Scientist: The surface this antibody covers is a patch of helix, strand and loop where greasy side chains sit among charged ones. It belongs to V-type ATP synthase subunit F, from bacteria. Here are the sequences, numbered sequentially along each chain.

Target: MKIAVIGPESGIIPFRAIGGDTYAVGEKPDEIVREVLGRDYGIVFITEDTINRLEDRKIIMETEINVVPIPGVGGETGFGRERIRELIKRAVGVDLGGEK

Starting antibody, heavy then light: VH: QVQLVQSGAEVKKPGSSVKVSCKASGGSFSDSVIGWVRQAPGQGLEWVGSVIPATGFANYARKFQGRVTITADKSSNIAYMELTSLRFEDTAVYYCARYTREYDDDDDDDYGTITPVWGQGTTVTVSS VL: QSALTQPPSASGSPGQSVTISCTGTYNLSSKKNSLSWYQQHAGKVPKLMIFEFTKRASGVPDRFSGSKSGNTASLTVSGLQAEDEADYYCSSFVFQIALSVFGGGTKLTVL

Predicted structure:
């Protein structure tokens, strides 16, 4: 399964460390998000601030790709890694009915 | 059976803030999304924003971004919507809604079934 | 500007069938979308009639039915009765990102 991560540079650094494809976005993330969701990914993680900055939410409403919101990364790298690992683990379980 | 009970009616002056609560009775927020929808007099239903209580992620309609904050307290099963810098056009009934995703063992759809449940509404009146 | 468009009004005589459309500016039929229909009488809380495009909510008569095709979802009310006179809203919900959209509503008049 191919994984992508979309967010501002500061928000994608921890995911680069685990080997995921990362896509940095600026003020207008719409074009990059649309392009990434047109590729052959199984899961796309998008930072929460990036989701809220989208002008055209239809891109996410119509994709069949699993889109998972993630928190933006603050200044603390150590807490970020553990929390990110936990969120990835939860996201994989949640969309597969992890509470069964 | 989950019921959503909202806080009582509010009368506010322009420029002030309002915070509406939504409590789940007989259920839990933990695997759901809590949305807020408003309806101005004579108008349709309008999404304000939503929160995922498990993660704290809130998604807001662009119209309200910058003026609204939506939160949830998992321990008390209460969600909140706070709207600031109130204007006359913010006069509306504000509803909370809970969207629960459930899977069946025989379900071949990984997206599950989404069932919405609504609160009774909270009237917010902005008047001088 | 909603991404879901409904006709502002619809009408029919008692006993007839009426279909209300809900057209998206996107592929509404994507499996991520959960589309619902709500009935609202004046002064009342919206009542869930249809969810997941086609499933009737508990207690809703089987003369209410939903369907979808491409960018359009439809609510059909057969055997029209006087109490069916109300406003009807479609709404799409995407659980993964906690996103909701509402149509502008359709006023159904029973002649």
């Amino acid at each position: 399964m191919k994984i992508a991560v979309i967010g501002p540079e500061s928000g994608i650094i921890p995911f680069r460390a685990i080997g995921g494809d990362t896509y940095a976005v600026g003020e207008k993330p719409d074009e990059i998000v649309r392009e990434v969701l047109g590729r052959d990914y199984g899961i796309v993680f998008i930072t929460e601030d990036t989701i809220n900055r989208l002008e055209d939410r239809k891109i996410i409403m119509e994709t069949e790709i699993n889109v998972v919101p993630i928190p933006g990364v603050g200044g603390e790298t150590g807490f970020g890694r553990e929390r990110i690992r936990e969120l990835i683990k939860r996201a994989v379980g949640v969309d597969l009915g992890g509470e069964k | 059976q989950v019921q959503l009970v909202q806080s009582g009616a509010e009368v506010k002056k322009p420029g002030s803030s309002v915070k509406v609560s939504c409590k789940a009775s007989g259920g839990s927020f933990s695997d759901s999304v809590i949305g807020w929808v408003r309806q101005a007099p004579g108008q349709g239903l309008e999404w304000v924003g939503s929160v995922i209580p498990a993660t704290g992620f809130a998604n807001y309609a662009r119209k309200f971004q910058g003026r609204v904050t939506i939160t949830a307290d998992k321990s008390s099963n209460i969600a909140y919507m706070e709207l600031t810098s109130l204007r006359f056009e913010d006069t509306a009934v504000y509803y909370c809604a809970r969207y629960t995703r459930e899977y069946d063992d025989d379900d071949d759809d990984d997206y599950g079934t989404i069932t919405p449940v609504w609160g009774q509404g909270t009237t917010v009146t902005v008047s001088s | 500007q909603s991404a879901l468009t409904q006709p502002p009004s619809a009408s029919g005589s008692p006993g007839q069938s009426v279909t209300i459309s809900c057209t998206g500016t996107y592929n509404l039929s994507s499996k991520k979308n959960s589309l619902s229909w709500y009935q609202q009488h004046a002064g009342k809380v919206p009542k869930l009639m249809i969810f997941e495009f086609t499933k009737r909510a508990s207690g809703v008569p089987d003369r209410f039915s939903g369907s979808k095709s491409g960018n359009t979802a439809s609510l059909t009310v057969s055997g029209l009765q006087a109490e069916d006179e109300a406003d009807y809203y479609c709404s799409s919900f995407v659980f993964q990102i906690a996103l909701s959209v509402f149509g502008g509503g359709t006023k159904l008049t029973v002649l």

Colleague: The structures and the verdicts here all come from computation; nobody has measured an affinity. In the starting model, heavy-chain CDR-H2 lies over the target's Glu48, Ile51 and Asn52, reaching Pro69. Light-chain CDR-L1 follows the target from Lys58 to Ile65, and CDR-L3 covers the greasy residues Ile60, Met61 and Pro69.

Scientist: Start with heavy Y103F, in CDR-H3. Tyr103 has no steady contact with the target. Is the mutation likely to be harmful?

Colleague: No, the prediction is neutral, and the starting design remains the running best. Phe103 finds no steady contact either, which probably explains the small effect.

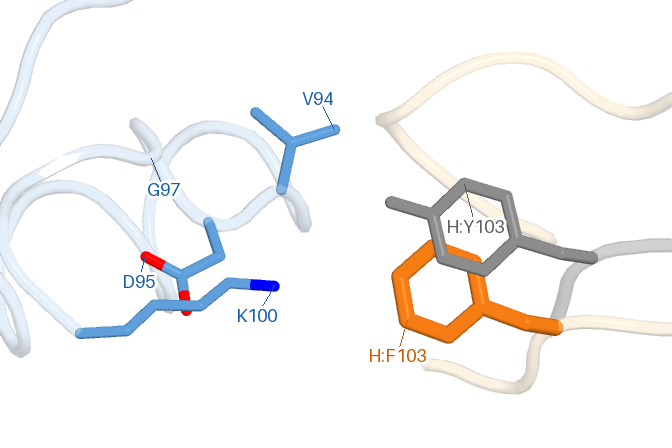
Heavy Y103F, with the old side chain in gray, the new one in orange and the target's Val94, Asp95, Gly97 and Lys100 in blue. These views use one predicted model apiece and draw its polar contacts as dashes; the discussion ignores those that don't recur across predictions.

Scientist: Next, a double variant in CDR-L1: light K32P with N33M. Lys32 packs against the target's Thr63 and its side chain hydrogen-bonds to the backbone of Ile65; Asn33's side chain does the same to the backbone of Met61. Verdict?

Colleague: Detrimental, by a large predicted margin, so the running best stands. The model can't place either new residue reliably. Neither proline nor methionine can replace those side-chain hydrogen bonds, a plausible cost, but the pair can't be split.

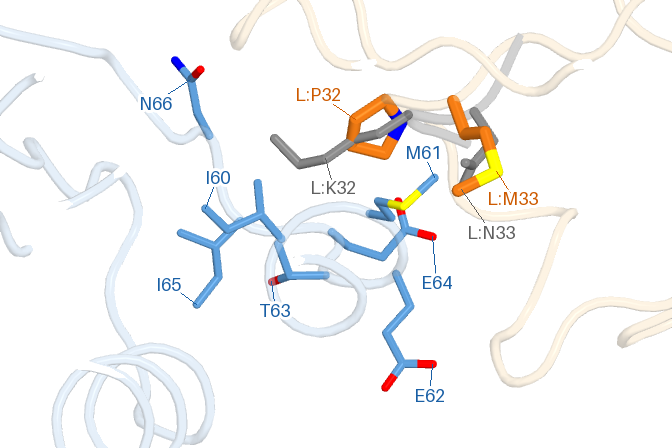
Light K32P and N33M, laid onto the earlier design's pose, near the target's Ile60 to Asn66.

Scientist: Now heavy F57L, in CDR-H2. Phe57 packs on the target's Glu48, Ile51 and Pro69. Should I expect binding to stay intact, or change?

Colleague: Change, for the worse, in the prediction; the running best is kept. Leu57 still meets Glu48 and Pro69, but trades Ile51 for Ile70 and Pro71. Heavy Asn59 also loses its hydrogen bond to the target's Arg57. The loss of an aromatic ring here may be what hurts.

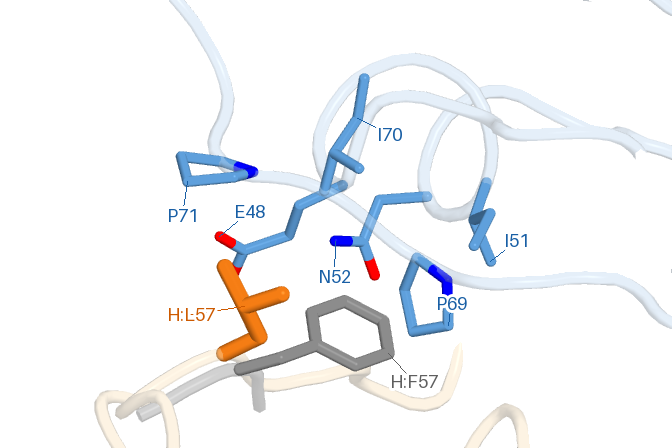
Heavy F57L, with the target's Glu48, Ile51, Asn52, Pro69, Ile70 and Pro71.

Scientist: Light L99I, in CDR-L3, replaces a leucine that packs on the target's Arg57 and Met61. Does this variant gain or lose affinity?

Colleague: Neither; predicted affinity is about unchanged, and the running best stays. Ile99 keeps both contacts and adds Ile60. The two side chains are similar in size and greasiness, so a small effect seems reasonable.

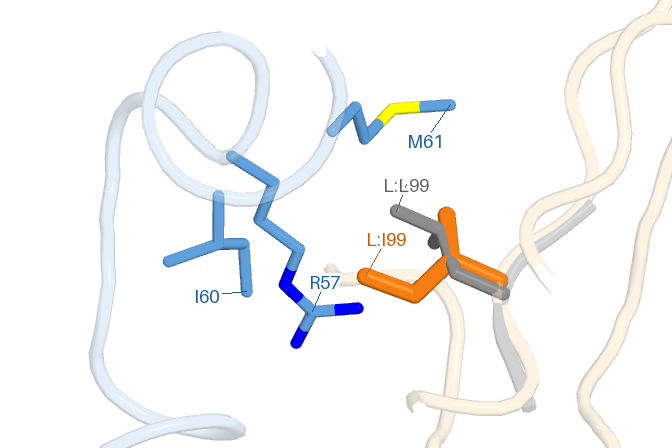
Light L99I, with the target's Arg57, Ile60 and Met61.

Scientist: Another pair: heavy F57T and light N33F. Phe57 covers the target's Glu48, Ile51 and Pro69, and Asn33 hydrogen-bonds to the backbone of Met61. Does the binder attach better than before?

Colleague: No, it is predicted to attach much less well, and the running best is unchanged. Neither new residue settles into a trustworthy position. Threonine is small and not aromatic, and phenylalanine can't make Asn33's side-chain hydrogen bond; either could contribute.

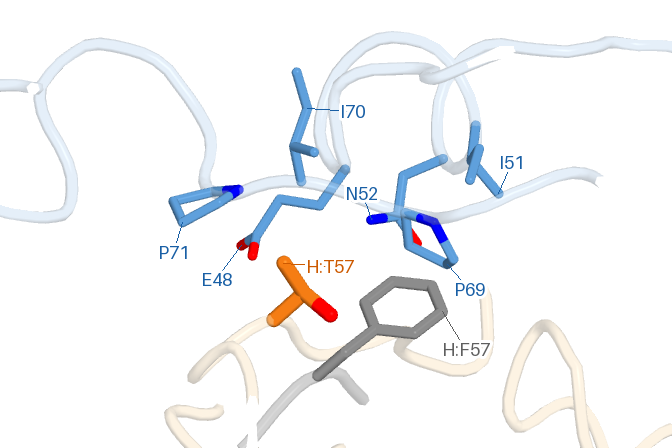
Heavy F57T, with the target's Glu48, Ile51, Asn52, Pro69, Ile70 and Pro71.

Scientist: Heavy F57Y puts a different ring where Phe57 packs on the target's Glu48, Ile51 and Pro69. Is it likely to be harmful?

Colleague: No, likely neutral by the prediction, so the running best doesn't move. Tyr57 holds Glu48 and Pro69 but gives up Ile51. Keeping an aromatic side chain probably preserves most of what matters.

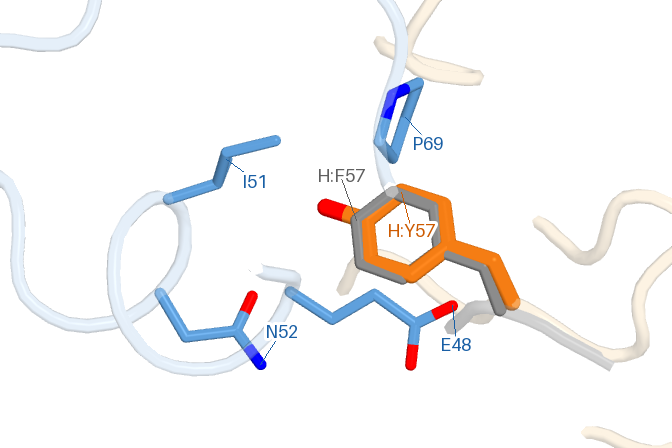
Heavy F57Y, with the target's Glu48, Ile51, Asn52 and Pro69.

Scientist: Heavy F57K joined to light K32L. Phe57 has the contacts just described; Lys32 packs on the target's Thr63 and hydrogen-bonds to the backbone of Ile65. Verdict on the variant?

Colleague: Detrimental, the model predicts, and the running best holds. Lys57 hydrogen-bonds to the backbone of the target's Asn52, while Leu32 packs on Ile60, Met61, Val67 and Pro69. The whole antibody also sits differently, so the contacts don't show which mutation is to blame.

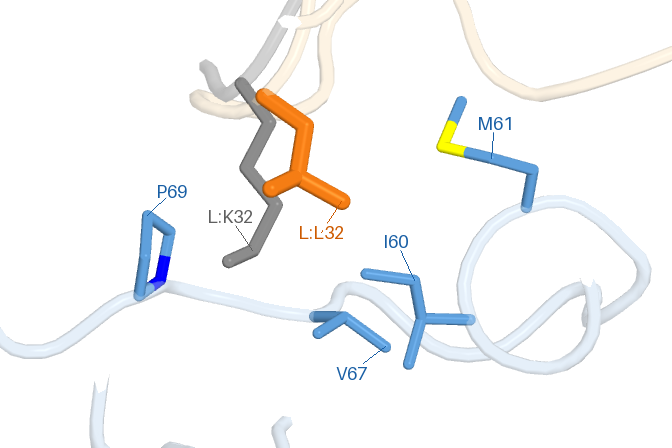
Light K32L, with the old binder laid onto the new pose, near the target's Ile60, Met61, Val67 and Pro69.

Scientist: Light Y26N, in CDR-L1. Tyr26 packs on the target's Lys58, Met61 and Glu62. Should I expect binding to stay intact, or change?

Colleague: Change, and much for the worse, as predicted; the running best stays. Asn26 touches only Glu62, and light Ser30 loses its contacts with Glu62 too. A small polar side chain probably can't cover what the tyrosine ring covered.

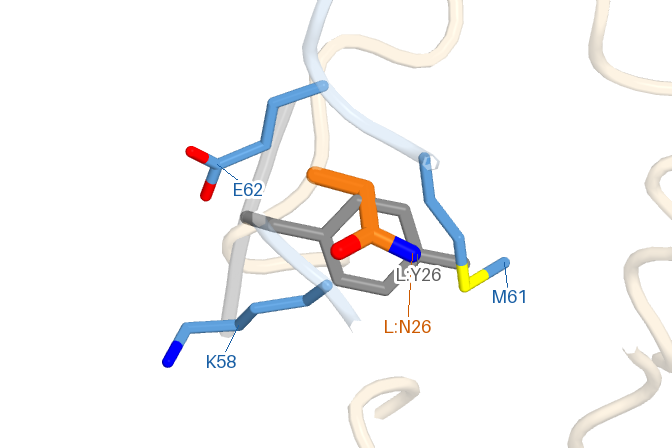
Light Y26N, with the target's Lys58, Met61 and Glu62.

Scientist: Light I97W, in CDR-L3, where Ile97 packs on the target's Ile60 and Pro69. Gain or loss of affinity?

Colleague: A large predicted loss, leaving the running best in place. Trp97 has no dependable placement, so there are no contacts to read. It may simply be too bulky for this spot.

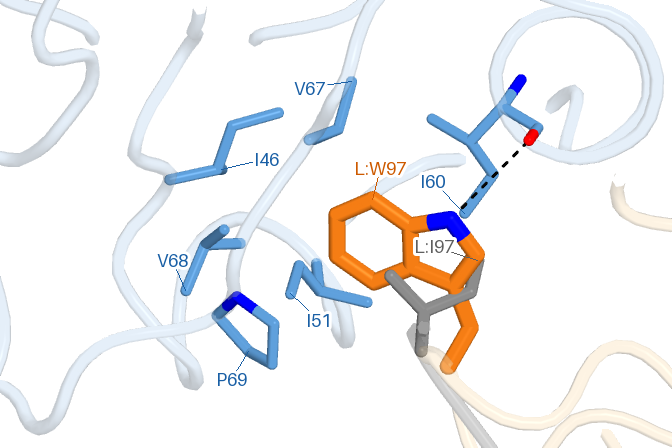
Light I97W, with the target's Ile46, Ile51, Ile60, Val67, Val68 and Pro69.

Scientist: Then heavy Y111L with light S30P. Tyr111, in CDR-H3, hydrogen-bonds to the backbone of the target's Glu64. Ser30 hydrogen-bonds to the backbone of Glu62 and Thr63 and to Glu64, and packs on Glu62. Does the binder attach better?

Colleague: No, less well, according to the prediction, and the running best remains. Neither new residue keeps a steady contact. Leucine and proline side chains can't hydrogen-bond, which likely matters, though the two losses can't be weighed separately.

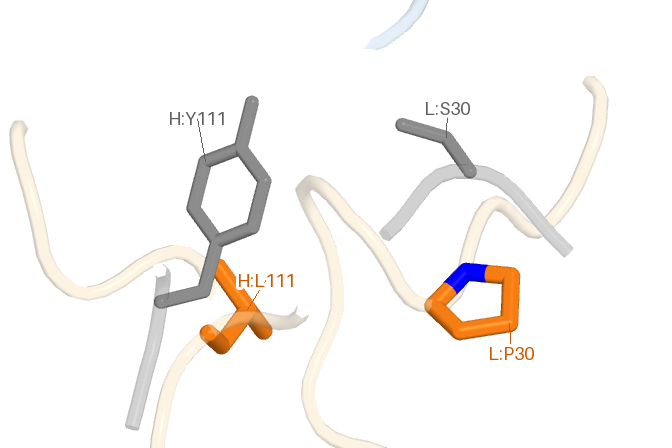
Light S30P and heavy Y111L, with the old binder laid onto the new pose; no target residue lies close enough to be drawn.

Scientist: Two tyrosines in CDR-L1: light S30Y and K31Y. Ser30 has the contacts just listed, and Lys31 hydrogen-bonds to the target's Glu64 through its backbone. Is this likely to be harmful?

Colleague: Yes, strongly so in the prediction; the running best is kept. Neither tyrosine can be positioned with confidence. Two large rings may crowd this stretch, but that is a guess, and the mutations aren't separated.

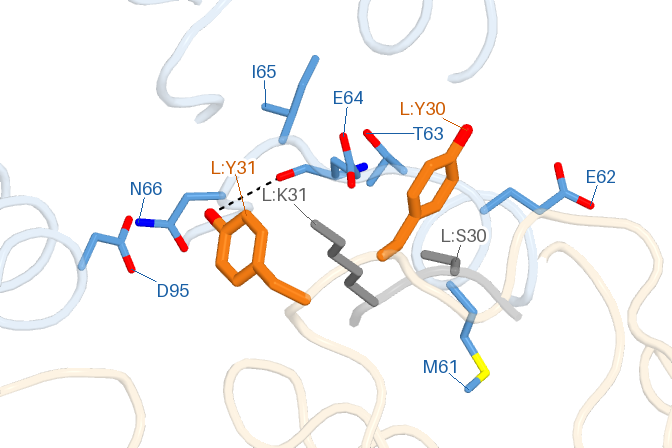
Light S30Y and K31Y, near the target's Met61 to Asn66 and Asp95.

Scientist: Light I97M returns to the residue packing on the target's Ile60 and Pro69. Verdict?

Colleague: Beneficial, by prediction, and this variant becomes the running best. Met97 packs on Ile51, Ile60, Val67 and Pro69. A longer, flexible, greasy side chain plausibly suits this greasy patch. The packing of light Lys32 on Thr63 disappears, without spoiling the result.

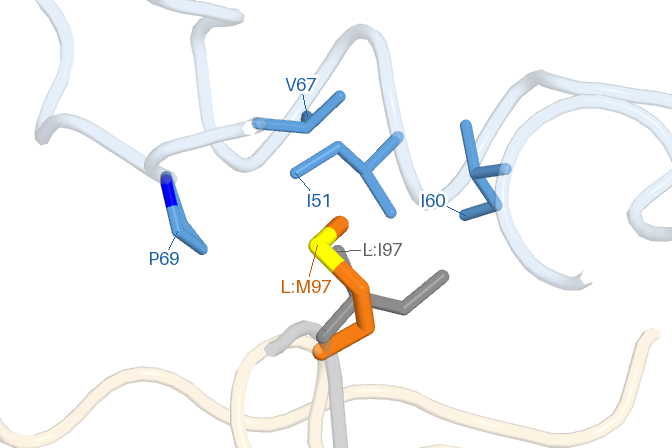
Light I97M, with the target's Ile51, Ile60, Val67 and Pro69.

Scientist: With Met97 in place, heavy Y103R changes the CDR-H3 tyrosine that lacks a steady target contact. Should I expect binding to stay intact?

Colleague: Intact, as far as the model predicts, so the Met97 variant remains the running best. Arg103 makes no steady contact either, consistent with a position that matters little.

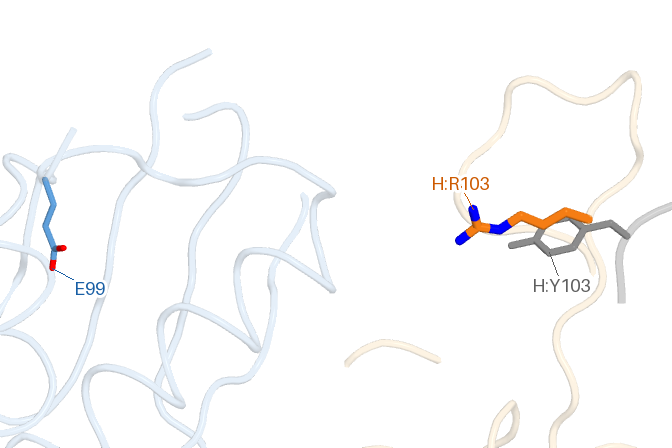
Heavy Y103R, with the target's Glu99.

Scientist: Heavy N59L together with Y103E. Asn59, in CDR-H2, hydrogen-bonds to the target's Arg57 in the starting model; Tyr103 touches nothing steadily. Gain or loss of affinity?

Colleague: A predicted gain, and both mutations carry forward into the new running best. Leu59 packs on Ile51, Asn52 and Arg57, while Glu103 has no steady contact. The added greasy packing is the likelier reason, though N59L isn't tested alone.

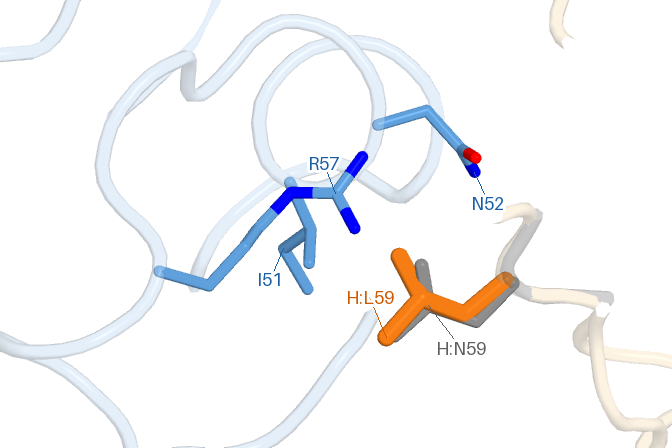
Heavy N59L, with the target's Ile51, Asn52 and Arg57.

Scientist: Heavy F57L with L59F, so the phenylalanine effectively moves along CDR-H2. Phe57 packs on the target's Glu48, Ile51 and Pro69; Leu59 on Ile51, Asn52 and Arg57. Does it attach better?

Colleague: No, about as before in the prediction, and the running best stays. Leu57 meets Glu48, Pro69, Ile70 and Pro71, while Phe59 takes up Glu48, Ile51 and Pro69. The ring at 59 may make up for the one missing at 57.

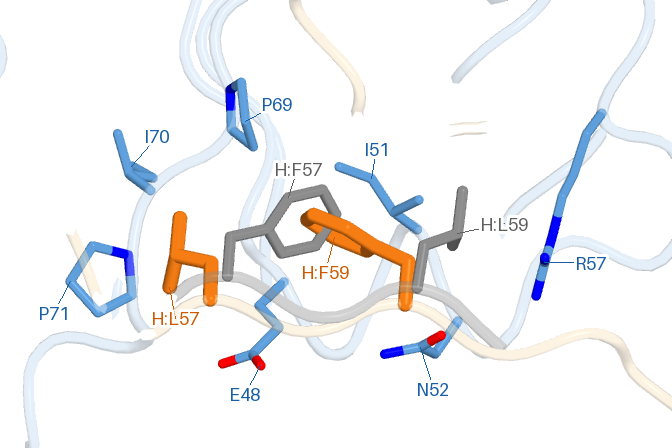
Heavy F57L and L59F, with the target's Glu48, Ile51, Asn52, Arg57, Pro69, Ile70 and Pro71.

Scientist: Heavy L59Q with light Y26W. Leu59 has the contacts just given, and Tyr26 packs on the target's Lys58, Met61 and Glu62. Is the variant likely to be harmful?

Colleague: Yes, with a large predicted loss; the running best is untouched. Gln59 only grazes Ile51, Asn52 and Arg57, whereas Trp26 keeps all three of tyrosine's contacts. Polar glutamine may suit the greasy part poorly, but tryptophan's bulk can't be ruled out.

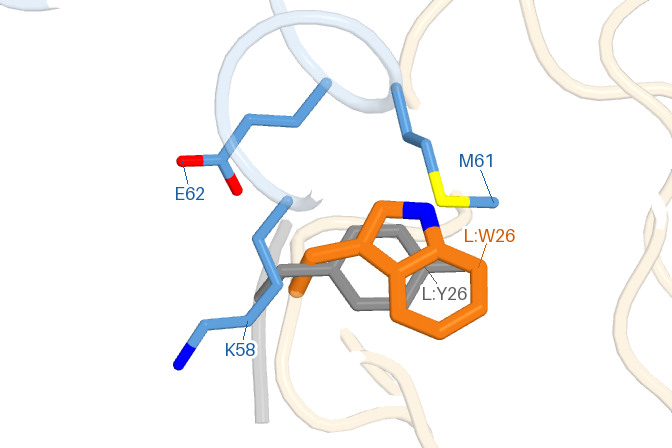
Light Y26W, with the target's Lys58, Met61 and Glu62.

Scientist: Light S30R with K32Y. In the running best, Ser30 hydrogen-bonds to the backbone of the target's Glu62 and to Glu64, and packs on Glu62; Lys32 hydrogen-bonds to the backbone of Ile65. Verdict?

Colleague: Detrimental, in the prediction, so the running best holds. Yet Arg30 forms a salt bridge with Glu64, and Tyr32 packs on Glu64, Ile65 and Asn66 and hydrogen-bonds to Asp95. These gains don't explain the result; several heavy-chain contacts with Asn52 and Ile51 vanish, which may be part of it.

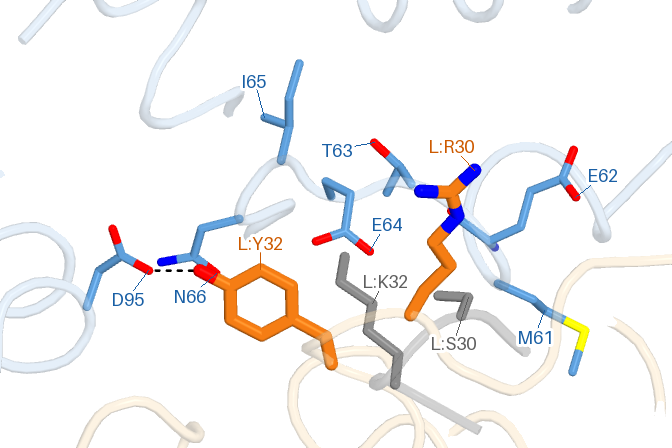
Light S30R and K32Y, near the target's Met61 to Asn66 and Asp95.

Scientist: Last, light Y26F with S30V. Tyr26 packs on the target's Lys58, Met61 and Glu62, and Ser30 has the contacts just described. Should I expect binding to stay intact, or change?

Colleague: Change, for the worse, by prediction; the running best stands. Phe26 keeps tyrosine's three contacts. Val30 packs on Glu62 and Glu64 but can't hydrogen-bond through its side chain, a likely cost, though losing tyrosine's hydroxyl may count too.

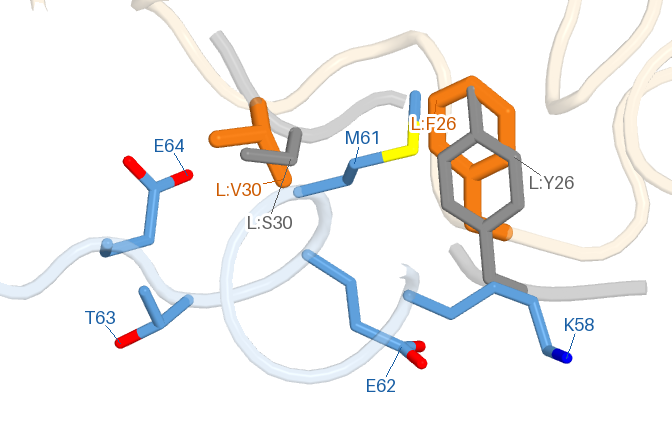
Light Y26F and S30V, with the target's Lys58, Met61, Glu62, Thr63 and Glu64.

Scientist: Which design finishes on top?

Colleague: The one carrying light I97M and heavy N59L and Y103E, predicted to bind far better than the start.

Final antibody, heavy then light: VH: QVQLVQSGAEVKKPGSSVKVSCKASGGSFSDSVIGWVRQAPGQGLEWVGSVIPATGFALYARKFQGRVTITADKSSNIAYMELTSLRFEDTAVYYCARYTREEDDDDDDDYGTITPVWGQGTTVTVSS VL: QSALTQPPSASGSPGQSVTISCTGTYNLSSKKNSLSWYQQHAGKVPKLMIFEFTKRASGVPDRFSGSKSGNTASLTVSGLQAEDEADYYCSSFVFQMALSVFGGGTKLTVL

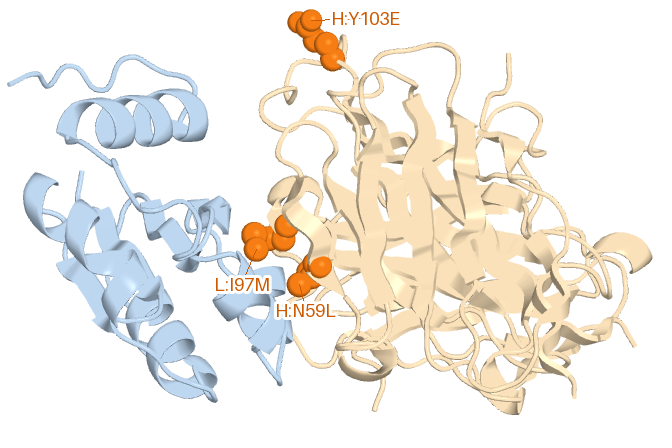
The whole final complex, with the target in pale blue, the binder in pale orange and the side chains that differ from the start as orange spheres.

Scientist: So what does this target want from a binder?

Colleague: The predictions favor greasy side chains over its greasy patch. At light 97, methionine beats isoleucine, and tryptophan fails; at light 99, leucine and isoleucine serve equally. Heavy 57 favors an aromatic ring: tyrosine matches phenylalanine, while leucine alone is worse and holds level only with phenylalanine at 59. Heavy 59 seems to favor a greasy residue over a polar one, though its changes always came in pairs.

Along the target's Lys58 to Ile65, keep light Tyr26, since asparagine alone costs a great deal. Keep Ser30, Lys32 and Asn33 too, whose side chains hydrogen-bond to the target. Every variant altering those three is predicted worse, but always with a partner mutation, so their separate worth is unsettled. Avoid trading them for greasy or bulky residues, and don't assume an added salt bridge will pay. Heavy 103 looks free to vary.